Researcher: A phenylalanine sits on a helix at this site, among alanines, a leucine and charged side chains. The target is a restriction endonuclease type II-like domain-containing protein from Micromonosporaceae, and the binder is a 71-residue minibinder.

Target sequence: MTDFQRAVHRRLTAAGLRAVPQFRIGNFKVDFMIATPDGRRLAVECDGDSYHGAEAFAHDLRRQAILERVGNCVFVRLRASVFHRDPDAAMRPVWERAEELGLIVTSRADT

Starting binder: MSRKLREQAARLNRLIKGATPETYAPILAEVRAFVADLKRYGPDSPETRKNLRTFTLVAEALEEQVRRQQQ

Here is the predicted structure of the unmutated complex.
């Protein structure tokens, strides 16, 4: 795991979420997977700051669409630069999606 | 490619770099317009063919995500 992934993992754990790192769905891997009472899986991806151009962007979106269909996933993607600038703000979409899916979040992400 | 077409590509690459789920639909609209402009005005060149291939793939990927957002 990268330092970015470790920092995100610590925040997920502090919020009371059980995040499985490097979770496999078929031949795909996601950075963190959280089971939810809704029955869907919350996938949290820790992206570097480089979108590697339009082709890579299309590739990443196609991968995500497959995982959303086949893996029954809901995705939240975090960028390293955004996270390091304001980690509480960067995590807010994670908390919102977790709560929408029935998870109880104990972190004070907006403080 | 013309200066106008290159400026459109540069703008799209900037939008893609900062893309979020909230901006997928507006980006898709601009990608579709660019693909149409490439088909209509683009010179017969390797640069035009690469841009056409690349941004057609982007449009297809964004269409799937936008469709899923509406469910």

Modeller: That is the target's F57, and the binder's first and third helices lie against the helix carrying it. Every structure and outcome here is a computed prediction, with no experimental check behind it.

Researcher: Each round changes the running best, initially the starting binder. Should the swap E64L go into affinity maturation?

Modeller: It's optional; predicted binding is about the same. Binder E64, on helix 3, forms a salt bridge with target R69. Leucine gives that up and touches target A65 instead, apparently an even trade. E64 stays.

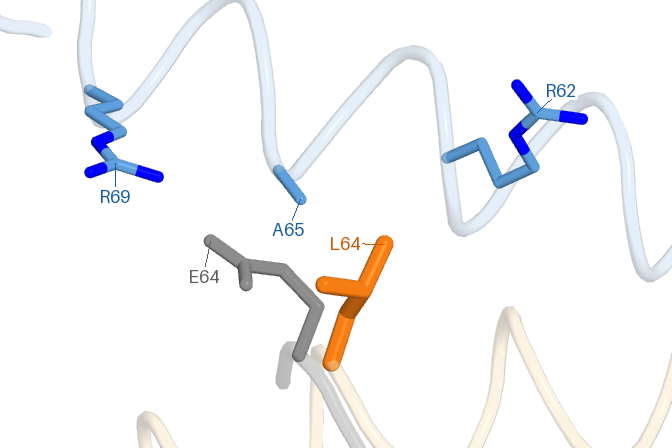
E64L beside target R62, A65 and R69, with the old side chain gray, the new one orange and target residues blue. Throughout, dashed lines are the polar contacts of just the one model drawn; the text goes by what most predictions agree on, which may be fewer bonds.

Researcher: Is Q65L harmful or helpful to the complex?

Modeller: Very harmful, as modelled. Binder Q65, also on helix 3, rests against target L61 and hydrogen-bonds to target E68. Leucine cannot make that bond, which may matter in this design, but the variant has no reliable placement to inspect.

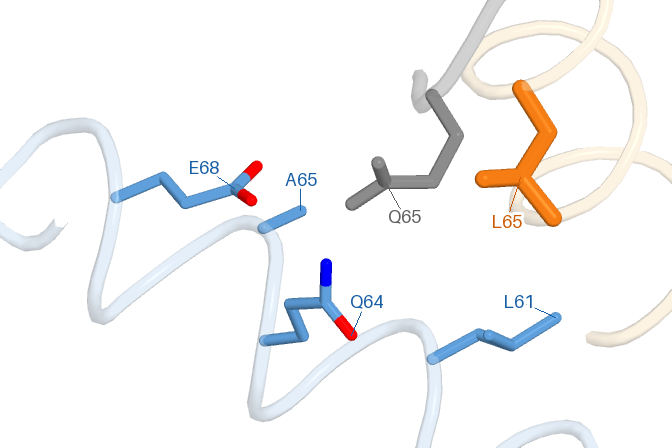
Q65L with target L61, Q64, A65 and E68.

Researcher: I16A, T54I and Q65L together: keep or toss?

Modeller: Toss; predicted binding is far worse. Binder I16, on helix 1, covers target A54 and F57. Binder T54, on helix 3, touches target A54 and hydrogen-bonds to target E55. The variant doesn't dock convincingly. Q65L alone already has that effect, so I can't judge the other swaps from this.

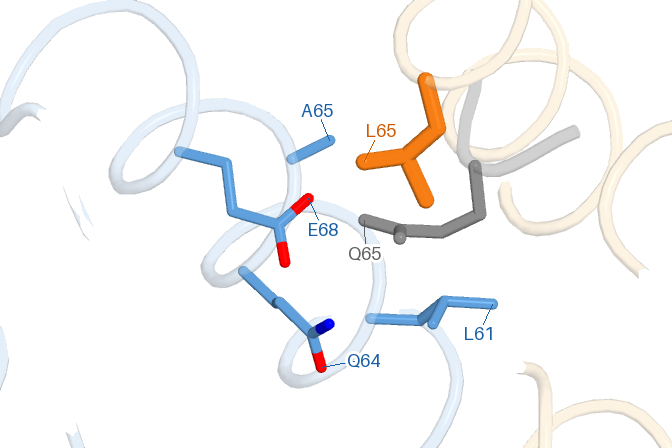
The Q65L swap of this combination, with target L61, Q64, A65 and E68.

Researcher: Should I16A go forward by itself?

Modeller: No; it seems to undermine predicted binding. Alanine still touches target F57 but no longer reaches target A54, although binder N13 gains a hydrogen bond to that residue's backbone. In this setting, the lost nonpolar contact probably outweighs the new bond.

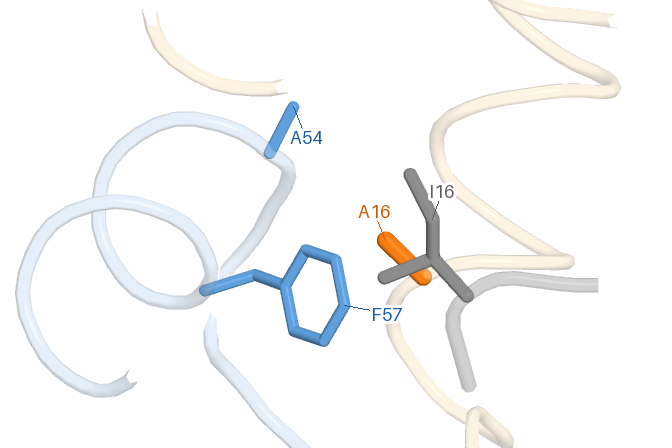
I16A with target A54 and F57.

Researcher: Does T54Y hurt or help?

Modeller: It hurts predicted binding badly. Threonine fits against target A54 and E55, hydrogen-bonding to the latter, while the tyrosine variant finds no dependable pose. I suspect the ring is too large for a spot so close to the target helix.

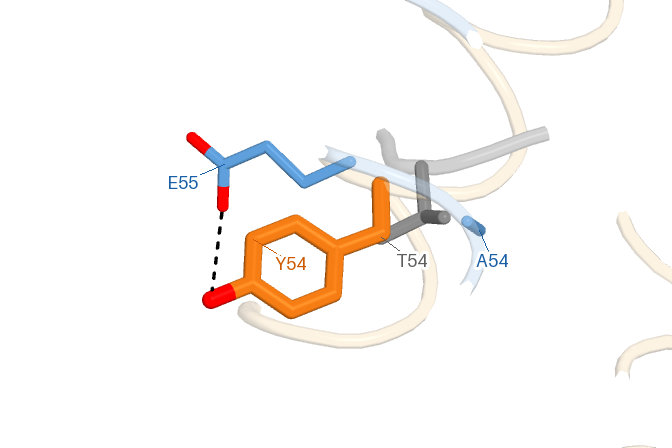
T54Y with target A54 and E55.

Researcher: Keep or toss A9K, I16A and T54I as a set?

Modeller: Toss; computed binding worsens. Binder position 9, on helix 1, has no lasting target contact either way. A16 again loses target A54, and I54 stays against target A54 and E55 without the hydrogen bond. Binder N13 picks up target Y51, but binder Y24 leaves target F57 and binder R68 fits less closely against target E68. Since I16A alone is also worse, the other swaps needn't be to blame.

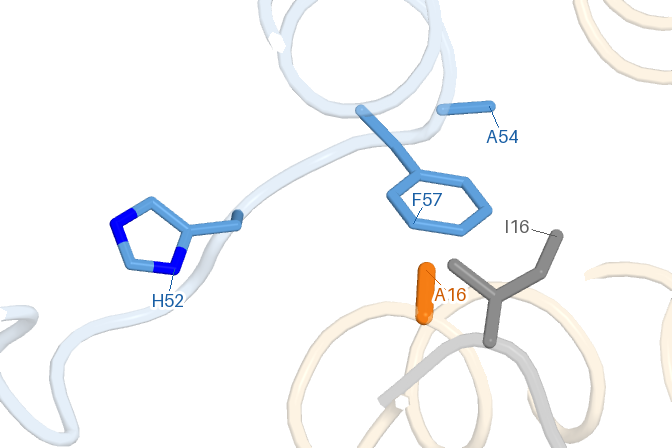
The I16A swap of this set, with target H52, A54 and F57.

Researcher: Does F55W belong in affinity maturation?

Modeller: Yes; it is predicted to boost binding. Both rings, on binder helix 3, lie against target A54. The contact changes are elsewhere: binder N13 hydrogen-bonds to Y51 in a target loop, and binder I16 and K17 also meet that tyrosine, while binder Y24 loses target F57. The larger ring may settle helix 1 toward the loop. This becomes the running best.

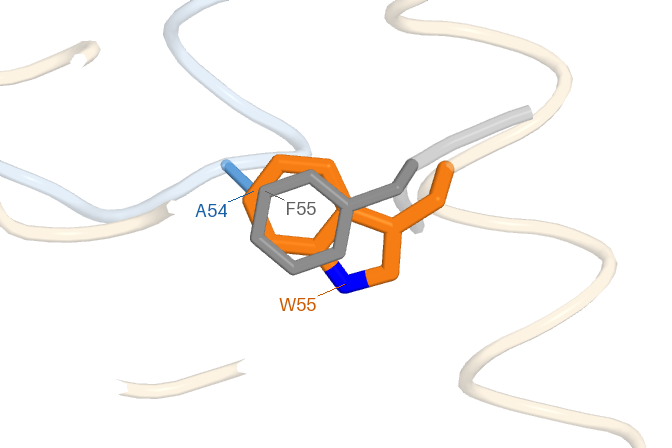
F55W with target A54.

Researcher: Is N13W harmful or helpful on top of that?

Modeller: Harmful, by prediction. Binder N13 touches and hydrogen-bonds to target Y51. Tryptophan spreads across target Y51, G53 and A54, but the bond goes, and binder I16 and K17 both lose Y51. The bulky ring probably gets in its neighbours' way, so N13 stays.

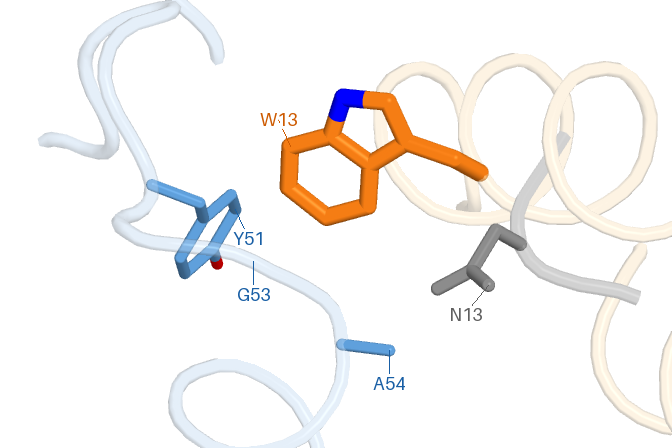
N13W with target Y51, G53 and A54.

Researcher: I16M: keep or toss, binding-wise?

Modeller: Either; modelled binding hardly changes. Methionine reaches the same target Y51, A54 and F57 as isoleucine, plausibly because it is similarly sized and nonpolar. Binder V58 loses target F57, and binder Q65 loses the hydrogen bond it now makes to target L61's backbone, at no evident cost. The running best keeps I16.

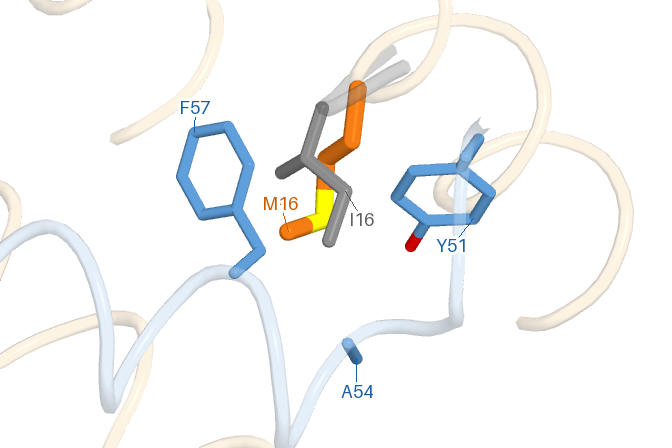
I16M with target Y51, A54 and F57.

Researcher: Should Q65E be carried forward?

Modeller: No; it is expected to weaken binding. Glutamate still touches target L61 but cannot donate glutamine's hydrogen bond to its backbone, and it puts a negative charge near target E68. Those costs seem to outweigh a new salt bridge between binder E60 and target R62.

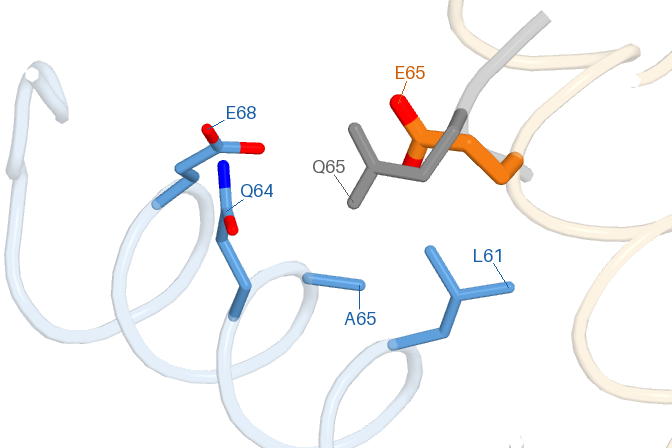
Q65E with target L61, Q64, A65 and E68.

Researcher: Would I16W harm or help the complex?

Modeller: It does great harm in the prediction. Tryptophan keeps isoleucine's partners, target Y51, A54 and F57, and adds target G53. Binder L57 and E60 also gain contacts, with target E55 and R62 respectively, but binder N13 loses its hydrogen bond to Y51. The ring probably forces a poorer fit, even though it touches more.

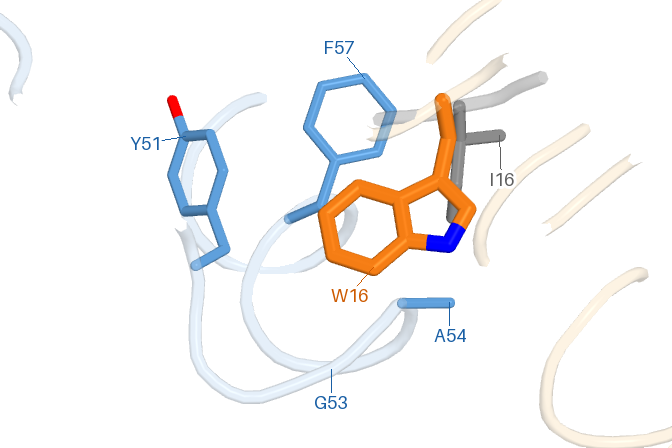
I16W with target Y51, G53, A54 and F57.

Researcher: E7R, I16A and Q65L together: keep or toss?

Modeller: Keep; predicted binding improves, making this the running best. Binder position 7, on helix 1, makes no steady target contact before or after. A16 holds target Y51 and F57 but releases A54. L65 gives up the backbone hydrogen bond and nestles among target L61, Q64 and A65. Binder Y24 now touches and hydrogen-bonds to target Q64, and binder K17 makes a backbone hydrogen bond with target R79. Meanwhile, binder T54 loses its bond to target E55, and binder V58 and A61 slip off target A54 and A58 respectively.

Researcher: Yet I16A and Q65L each fare poorly in the starting binder.

Modeller: They do, but now W55 and R7 accompany them. The binder may sit a little differently, in a way that suits a small residue at 16 and a nonpolar one at 65. No variant separates these swaps in this setting, so the credit is shared.

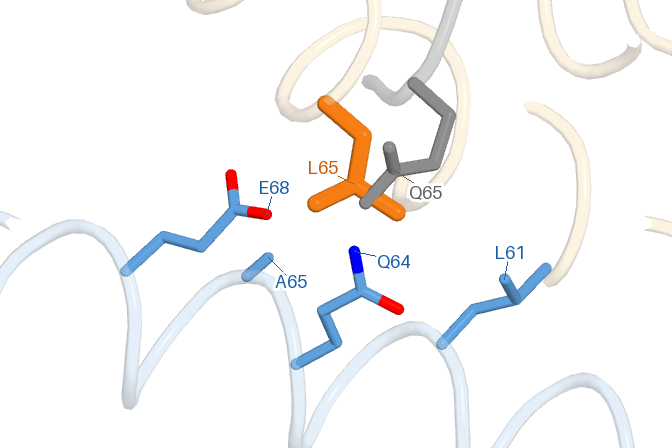
The Q65L swap made alongside E7R and I16A, with target L61, Q64, A65 and E68.

Researcher: Should R68W go into affinity maturation?

Modeller: No; it seems to undermine computed binding. Binder R68, near the end of helix 3, forms a salt bridge with target E68 and hydrogen-bonds to its backbone. Tryptophan lies against target E68 and R69 but makes neither bond, and binder Y24 sits less snugly against target Q64. This charged edge appears to prefer a charged partner.

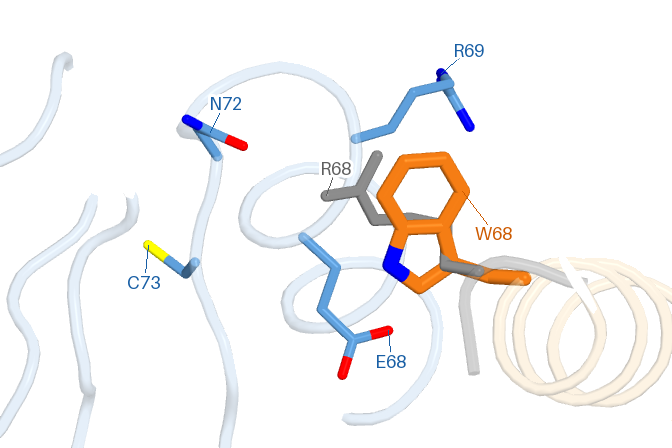
R68W with target E68, R69, N72 and C73.

Researcher: Is Y24I harmful or helpful?

Modeller: Severely harmful, the prediction says. Binder Y24 reaches from helix 2 to target L61 and Q64, hydrogen-bonding to the glutamine. With isoleucine, no trustworthy complex emerges. It is shorter and has no hydroxyl, so it probably can't do either job.

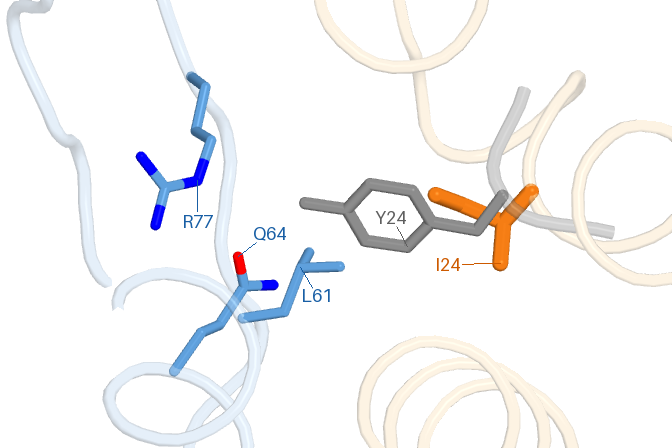
Y24I laid onto the earlier design's pose, with target L61, Q64 and R77.

Researcher: Keep or toss A16M?

Modeller: Toss; modelled binding drops sharply. Methionine touches target Y51 and F57 just as alanine does, but binder Y24 loses target Q64 entirely. Methionine is tolerated as a replacement for isoleucine earlier, so I infer that the present arrangement leaves less room, and extra bulk pushes Y24 away from its partner.

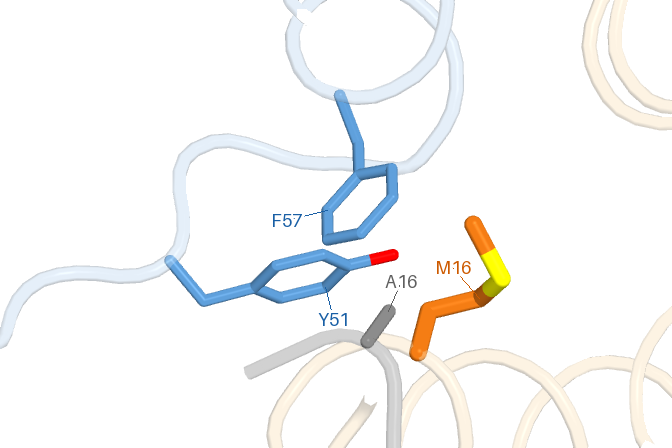
A16M with target Y51 and F57.

Researcher: Should T54I, on its own, go forward?

Modeller: Yes; it appears to strengthen predicted binding and joins the running best. Binder T54 has already lost its hydrogen bond to target E55, so replacing the hydroxyl probably costs little. Isoleucine keeps a branched shape and offers more nonpolar surface to target A54 and E55, without tyrosine's bulk. Binder R53 also regains a salt bridge with E55. The earlier sets containing T54I start from a design whose threonine still makes its bond, and carry other swaps too.

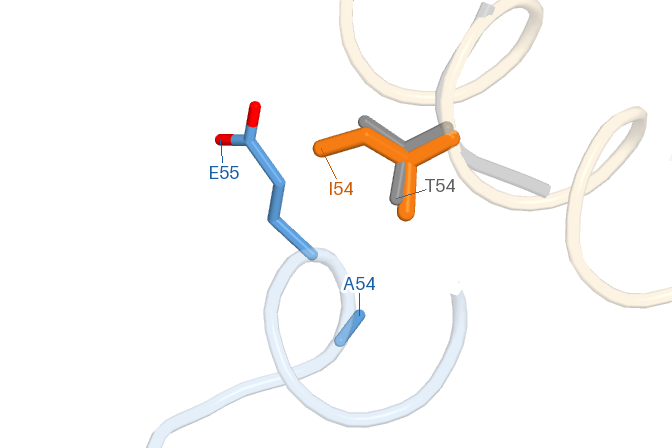
T54I with target A54 and E55.

Researcher: Does A16L harm or help?

Modeller: It harms predicted binding greatly. Alanine tucks against target Y51 and F57, whereas the leucine variant cannot be placed with confidence. As with A16M, the likely reason is lack of room in this arrangement. A16 stays.

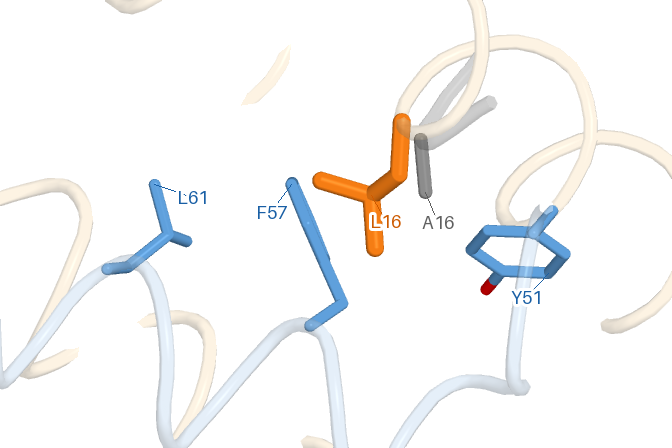
A16L laid onto the earlier design's pose, with target Y51, F57 and L61.

Researcher: Which design is best overall?

Modeller: The one carrying E7R, I16A, T54I, F55W and Q65L. Its predicted binding is far better than the starting binder's, and its interface is modelled with confidence.

Final binder: MSRKLRRQAARLNRLAKGATPETYAPILAEVRAFVADLKRYGPDSPETRKNLRIWTLVAEALEELVRRQQQ

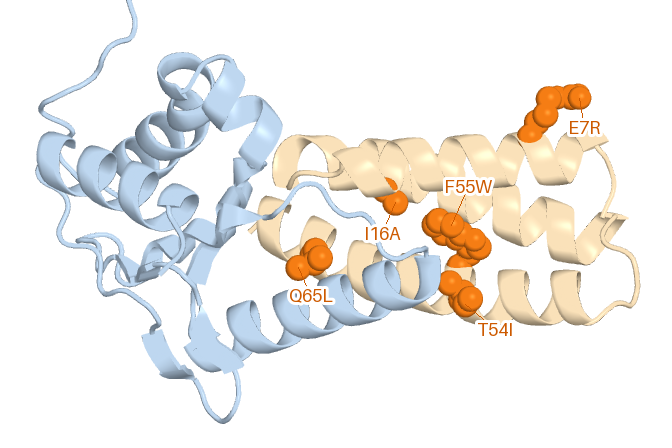
The whole final complex, with the target pale blue, the binder pale orange and side chains that differ from the start as orange spheres.

Researcher: So what does this target want from a binder?

Modeller: The predictions favor a nonpolar cover over target A54, F57, L61 and A65. On binder helix 3, that means isoleucine at 54 and tryptophan at 55, with V58, A61, L62 and L65 continuing the strip. Against target Y51 and F57, they favor alanine at binder position 16. A16 and L65 succeed together, alongside W55 and R7, so don't assume either transfers alone.

Around that core, they favor specific polar partners: binder N13 for target Y51, binder Y24 for target Q64, and binder R68 for target E68. Binder K17, E22 and R53 add modelled links to target R79, R97 and E55 respectively, though no round varies them. Binder position 64 seems to accept glutamate or leucine.

The predictions argue against large rings at binder positions 13, 16 and 54, a negative charge at 65, and giving up Y24 or R68. Once A16 and L65 are in place, they also argue against enlarging position 16.